Side-chain changes in a minibinder for a DUF433 protein

The starting design is an 88-residue helical minibinder that lays its fourth helix across a DUF433 domain-containing protein from Cyanobacteriota. Every structure and binding effect described here is computed, not measured.

Target sequence: MNKRTQLLEVIAALPEELVDQALNYVQMLQHPIQITPGVCGGQARIRNTRIPLWTLVSYRQQGAPDEELLANYPGLTAEDLSAAWHYYEQNPEQIDQEIAQDDLV

Starting design: MSIEEKFDEAFSEEAKKKLVELMLGMGFDVKDEEEAEEFLDEFLEVAKERIAEAVENGEPPGYFWFPPELEELWAIVLRTLRKYEKSQ

Co-folded model of the target and the binder:
């Protein structure tokens, strides 16, 4: 039995009270950048964290390499950062506007 | 200059007013501007203390964890302090 068939069988047998949680986890695997009304002001965030994407992009624009970001954000992975940079490439005006609005220094 | 002094300069009264506006726009669970200001003052003092401890111990500033509901503010603090230090 291949892994895909096994996954479908596990999901089919899943107790109903766990279905929403399982769906959320699968969606997080497929879409590591999330937008949720009422979370981070509706700004893009990393997975289920409350870390706004624009803060990571701003940090990177200051010249921070990925290893510095990972050291300061121990819950993040290199894959998270890769997804963040890809999202920024697809949504540069959105993120640039957020950085400009939030520039304190 | 100590890290505490750099922190205080980075988070001036003008920067704090901007942070309050950000908190309100992000939908933080505060009822009004006054409550946001009080919360921010307390948060920044804790953040400064934790960053100073990390520096003294040779750890990265983000070594300390905050609860999920504070991650937004923490992320802003980390990137803001770094930006200030780079401008020096």

Along helix 4, binder Glu71 and Glu72 meet target Arg50, the middle turns rest on target Trp54, Thr55 and Tyr73, and binder Arg82 and Lys83 pair with target Glu68 and Asp103. Helix 2 lies against the target's acidic C-terminal tail, while a binder loop touches target Ala71, Asn72 and Pro74. This design is the initial running best.

The first mutant is A75V+R79F. Binder Ala75 sits against target Thr55 and Tyr73, while binder Arg79 lies along target Trp54, Thr55 and Tyr59 and hydrogen-bonds to the Asp102 backbone. The mutant ranks lower. It cannot be placed reliably on the target, so crowding at the center of the interface is only a possible cause.

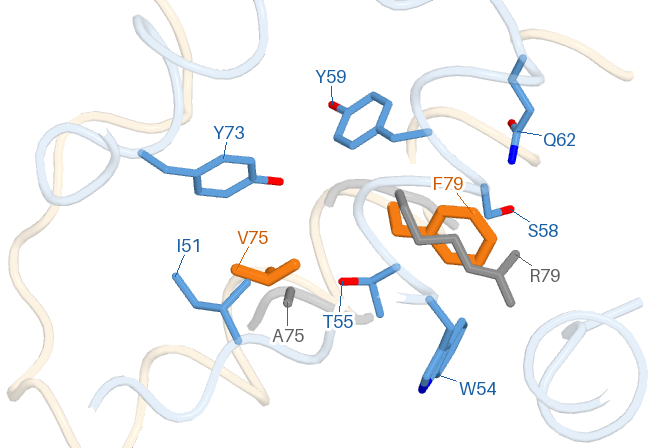
A75V+R79F, with old side chains gray, new ones orange and target residues, including Trp54, Thr55 and Tyr73, blue. The close-ups each come from a single predicted structure, whose polar contacts are dashed; the text goes by what most predictions agree on, which may be fewer bonds.

In T80Y+K83Y, tyrosines replace a threonine touching target Leu104 and a lysine salt-bridged to target Asp103. Computed binding goes down sharply, and no dependable complex emerges. The charge pair is necessarily lost, and the rings may be too large to fit beside the tail.

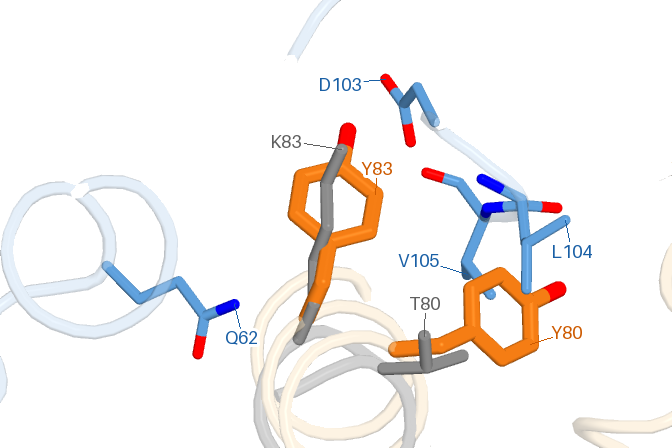
T80Y+K83Y overlaid on the earlier pose, near target Gln62, Asp103, Leu104 and Val105.

E72R+K83Q alters the binder's salt-bridge partners for target Arg50 and Asp103. The pair is predicted to be strongly deleterious. The binding mode is uncertain, but an arginine facing target Arg50 would plausibly be repelled, and glutamine cannot supply the lysine's charge.

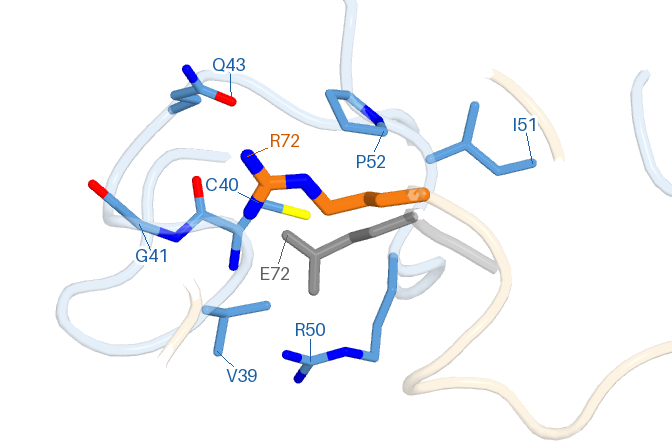
E72R overlaid on the earlier pose, near target Cys40, Arg50 and Pro52.

G25R+W65Q changes a helix 2 glycine that grazes target Gly41 and a loop tryptophan resting on target Pro74. This mutant ranks far higher and becomes the running best. Binder Arg25 forms a salt bridge with target Asp102, and binder Gln65 keeps the proline contact. Helix 4 also gains contacts, including a backbone hydrogen bond from binder Ala75 to target Tyr73. A positive charge beside the acidic tail is a likely contributor, although neither mutation is tested alone.

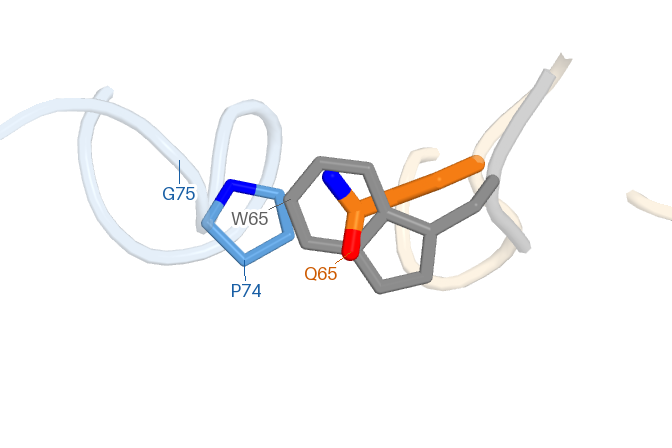
W65Q beside target Pro74 and Gly75.

On this new background comes K18W+P60E. Binder Lys18 touches target Leu104, and binder Pro60 touches target Ala71. The mutations are expected to reduce affinity greatly, and the binder finds no convincing placement. Both make it more negative, which may suit an acidic target poorly, and losing proline may loosen the loop.

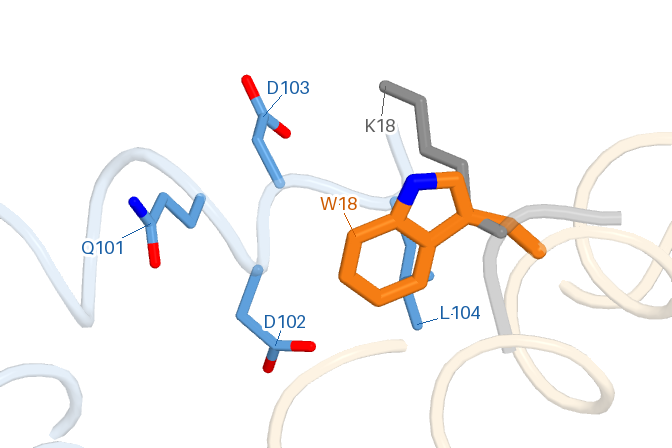
K18W beside the target tail from Gln101 to Leu104.

E71K+I76V replaces a glutamate hydrogen-bonded to the backbone of target Arg50 and shortens an isoleucine lying against target Trp54. It ranks far lower, with no trustworthy structure. Lysine could be repelled by the arginine, while valine would offer the tryptophan less hydrophobic surface.

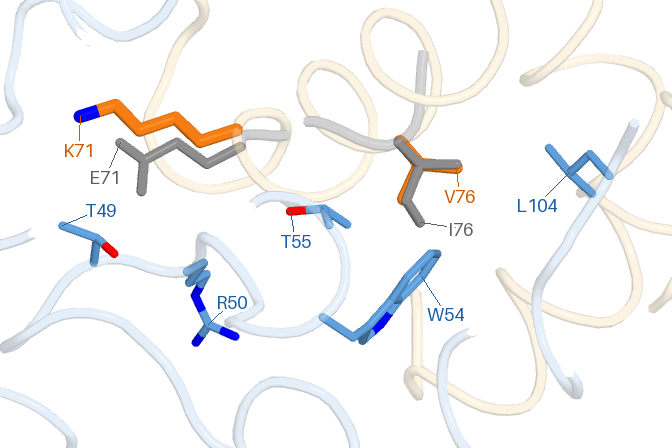
E71K+I76V overlaid on the earlier pose, near target Arg50, Trp54 and Leu104.

E71K+R79K combines the same charge reversal with a change to binder Arg79, which in the running best hydrogen-bonds to target Ser58 and pairs with target Asp103. Again computed binding falls steeply and the complex is poorly defined. Suspicion falls on the shared E71K, though its partners could each do harm too.

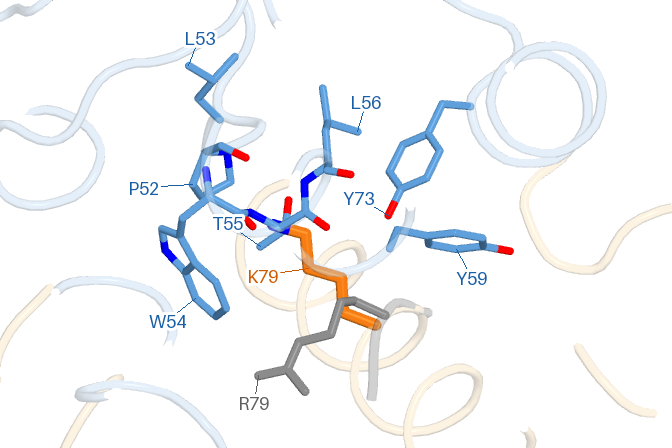
R79K overlaid on the earlier pose, near target Trp54, Thr55 and Tyr59.

In M26K+P61H, the old methionine has no persistent target contact, and the old proline only brushes target Asn72. The pair is predicted to be beneficial and is carried forward. Binder Lys26 lies against target Cys40 and Gly41, hydrogen-bonds to Gln43 and forms a salt bridge with Asp102. Binder His61 makes a backbone hydrogen bond to target Asn72, which binder Pro60 now touches too. Lysine seems well suited, offering a hydrocarbon stem for packing and a charged tip for the tail, but the loop change may share the credit.

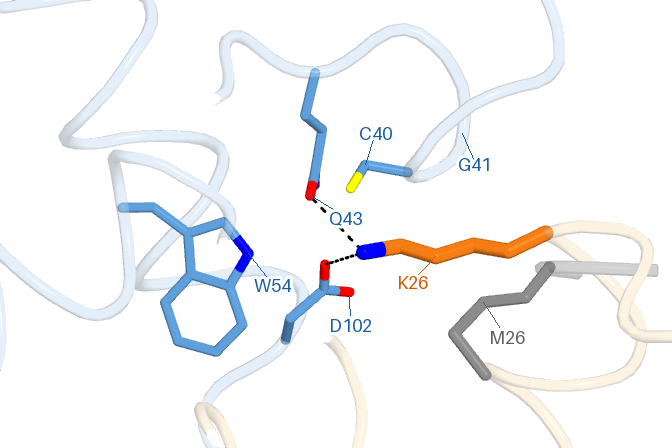
M26K among target Cys40, Gly41, Gln43, Trp54 and Asp102.

L78F+K83I enlarges a leucine that meets target Tyr73 and replaces the lysine that contacts target Gln62, Asp103 and Val105. A large loss of affinity is expected. No reliable pose is available, but isoleucine cannot pair with the aspartate, and phenylalanine may crowd the tyrosine.

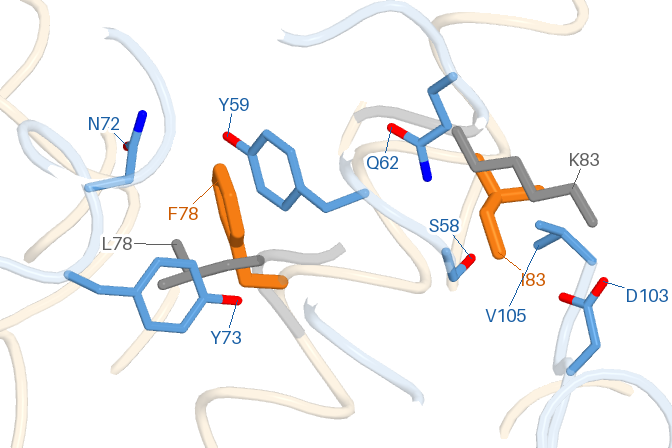
L78F+K83I overlaid on the earlier pose, near target Gln62, Tyr73 and Asp103.

E69R+E71D concerns target Arg50, which binder Glu69 scarcely reaches and binder Glu71 both touches and hydrogen-bonds. The mutant ranks far below the running best, and its placement is unresolved. The added positive charge may repel the target arginine, and aspartate may be too short to reach its backbone.

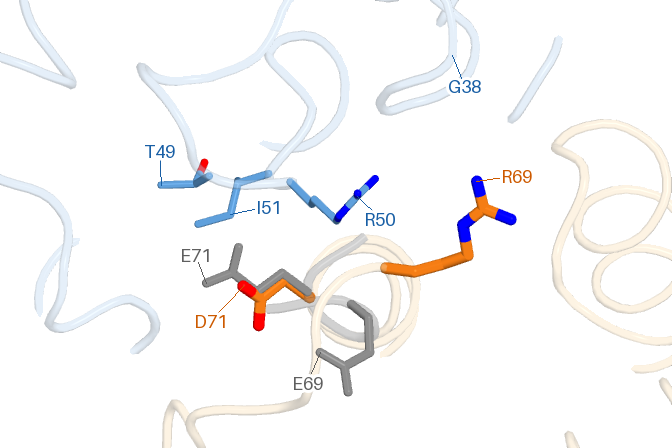
E69R+E71D near target Thr49, Arg50 and Ile51.

A10G+E71D repeats that shortening beside target Arg50 and changes a helix 1 alanine in slight contact with target Val105. This too is predicted to be strongly deleterious, with no clear binding mode. The repetition suggests that binder position 71 needs length as well as charge, though glycine could separately destabilize helix 1.

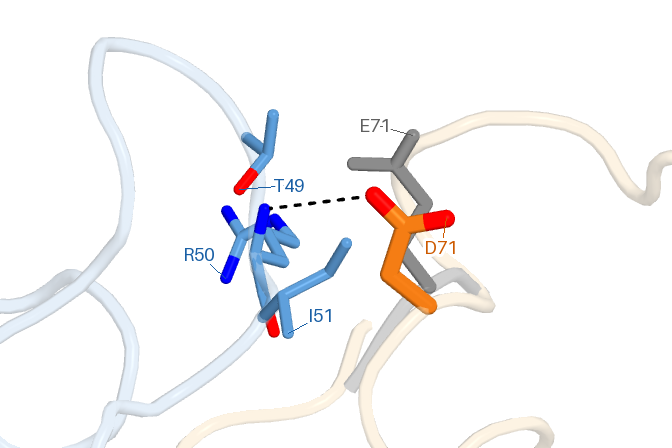
E71D beside target Thr49, Arg50 and Ile51.

E72I+R82P acts at both ends of the helix 4 contact. Binder Glu72 rests on target Cys40 and Pro52 and shares a backbone hydrogen bond with Arg50; binder Arg82 hydrogen-bonds to target Gln62 and pairs with Glu68. Computed binding drops a long way, leaving no credible complex. Proline lacks the amide hydrogen that a helix needs, so it probably distorts the backbone besides removing the salt bridge.

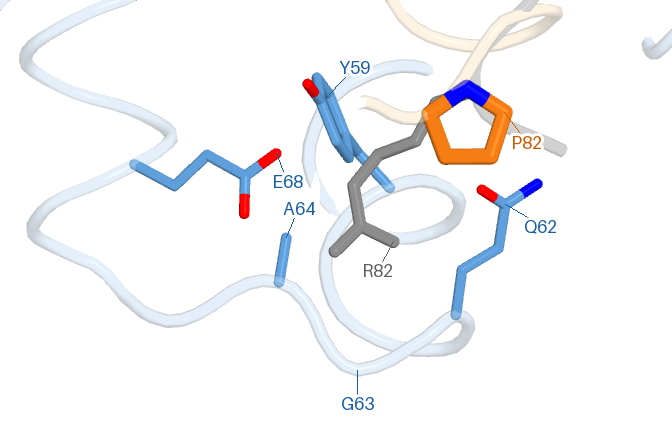
R82P near target Tyr59, Gln62 and Glu68.

K26I+G62S exchanges the lysine that reaches target Gln43 and Asp102, along with a glycine whose backbone bonds to target Asn72. The result ranks much lower and cannot be positioned with confidence. Isoleucine has no way to make the lysine's polar contacts, and the loop may need a conformation that glycine adopts most easily.

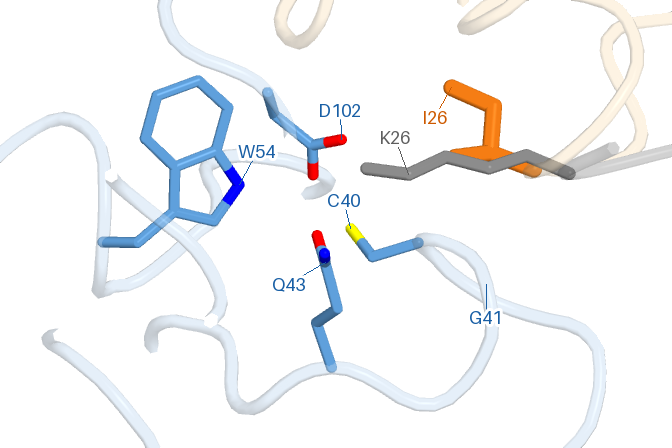
K26I among target Cys40, Gly41, Gln43 and Asp102.

E69R+L78M changes the glutamate at the fringe of target Arg50 and the leucine against target Tyr73. It is expected to reduce affinity severely, and its contacts are uncertain. Charge repulsion is again possible, and flexible methionine may fit the tyrosine less snugly than leucine does.

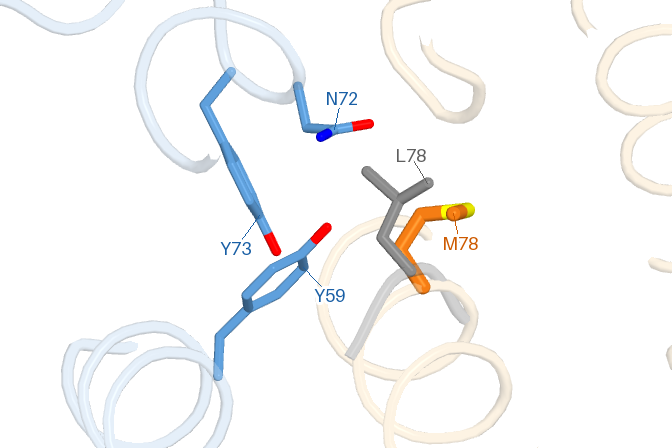
L78M overlaid on the earlier pose, near target Tyr59, Asn72 and Tyr73.

E72L+R82L puts leucines in place of the glutamate beside target Pro52 and the arginine paired with target Glu68. The predicted effect is strongly deleterious, again without a settled pose. Leucine favors helices, so the loss here probably reflects missing polar side chains at one or both sites more than a broken backbone.

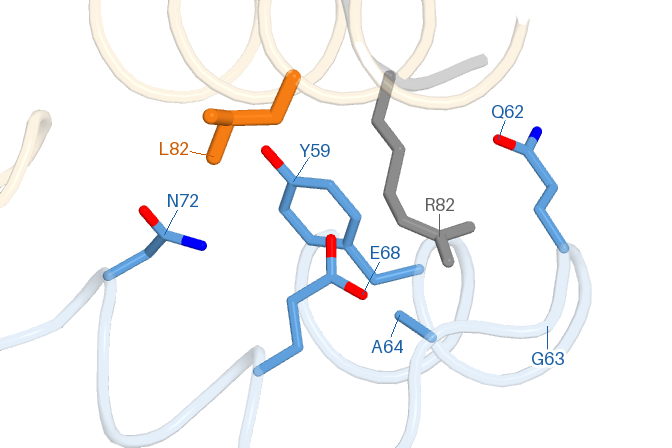
R82L near target Tyr59, Gln62, Ala64 and Glu68.

L19V+A75L trims a leucine touching target Leu104 and enlarges the alanine beside target Thr55 and Tyr73. Computed binding goes far down, and no firm placement is found. Both mutants that enlarge binder Ala75 rank lower, hinting at a tight space, although each carries another mutation.

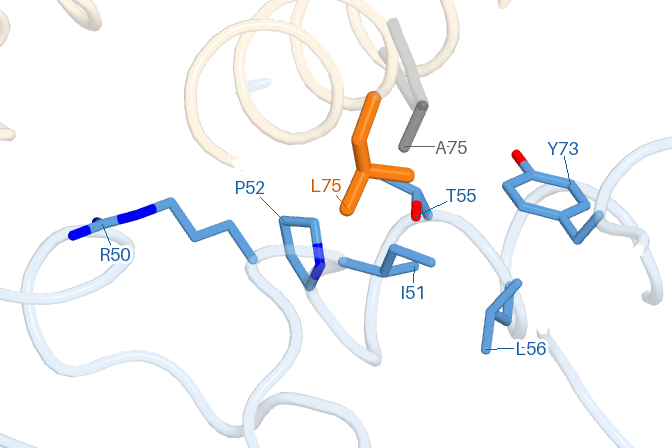
A75L overlaid on the earlier pose, near target Ile51, Thr55 and Tyr73.

P60F+R79T replaces the proline on target Ala71 and Asn72 and the arginine that spans target Trp54, Thr55, Ser58, Tyr59 and Asp103. The mutant ranks lower. Binder Thr79 touches target Ser58 and hydrogen-bonds to the Thr55 backbone, but binder Phe60 makes no lasting contact. Binder Gln65 also leaves target Pro74, and binder Ala75 loses its bond to target Tyr73. Either a disturbed loop or the change in helix 4 could be responsible.

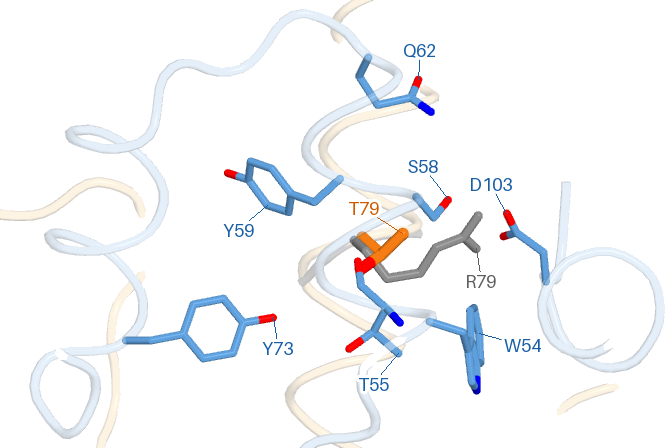
R79T among target Trp54, Thr55, Ser58 and Tyr59.

Y63F+R79V removes the hydroxyl from a loop tyrosine with no regular target contact and puts valine in place of that same arginine. The pair is expected to enhance affinity greatly and becomes the running best. Binder Val79 nestles against target Thr55, Ser58 and Tyr59, keeping the backbone hydrogen bond to Gln62. Binder Phe63 just grazes target Pro74, and binder Phe11 now meets target Leu104. A compact nonpolar group may fit this patch well enough to outweigh the lost salt bridge. Similarly shaped threonine is more polar, which could explain the contrast, but the partner mutations differ as well.

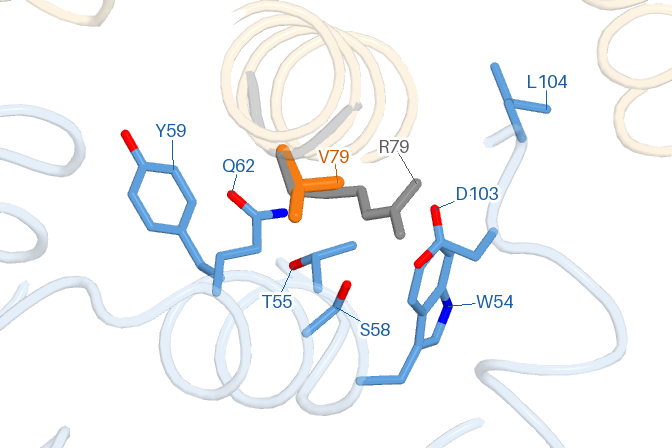
R79V among target Thr55, Ser58, Tyr59 and Gln62.

L22Y+G62H changes a leucine lying against target Asp102 and the glycine bonded to target Asn72. It ranks far lower. Binder Tyr22 still touches the aspartate, but binder His62 holds no stable contact. Packing is also lost between binder Pro60 and target Asn72, binder Arg25 and target Gln101, and binder Lys26 and target Cys40. The larger side chains may displace both the loop and helix 2.

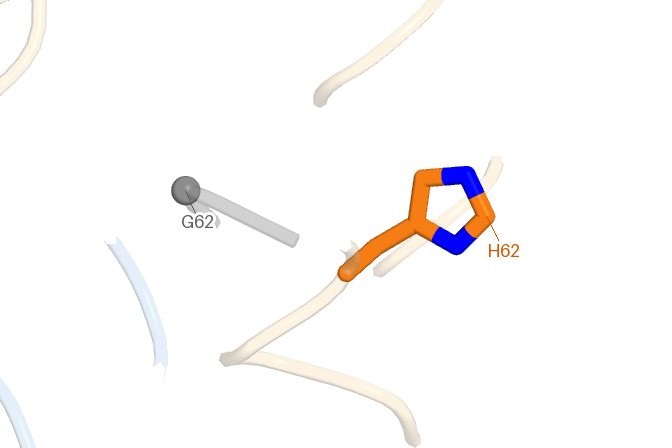
G62H, with the old binder overlaid on the new pose and no target residue near enough to draw.

The best design overall is therefore the Y63F+R79V mutant, which also carries G25R+W65Q and M26K+P61H. It ranks far higher than the start, and its interface is predicted with confidence.

Final design: MSIEEKFDEAFSEEAKKKLVELMLRKGFDVKDEEEAEEFLDEFLEVAKERIAEAVENGEPHGFFQFPPELEELWAIVLVTLRKYEKSQ

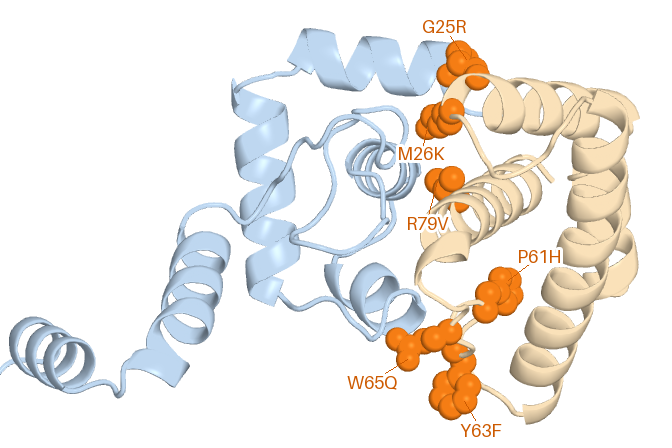
The whole final complex, with the target pale blue, the binder pale orange and side chains that differ from the start as orange spheres.

For this target, the predictions favor a binder helix with a compact nonpolar middle and charged ends. In the middle, binder Ala75, Ile76, Leu78 and Val79 cover target Trp54, Thr55, Ser58, Tyr59 and Tyr73. At one end, glutamates at binder positions 71 and 72 sit beside target Arg50. At the other, binder Arg82 and Lys83 engage target Gln62 and pair with Glu68 and Asp103. On the flanks, the favored designs offer long positive side chains at positions 25 and 26 to target Asp102, hydrophobic ones at 11 and 19 to target Leu104, and a loop that retains binder Pro60 and Gly62 and presents its backbone to target Asn72.

Because the mutations come in pairs, each preference at a single position remains an inference. With that caution, the predictions argue against positive charge near target Arg50, a shorter side chain at binder position 71, added bulk at 62 or 75, proline within helix 4, and removal of the positive charges at 26, 82 and 83.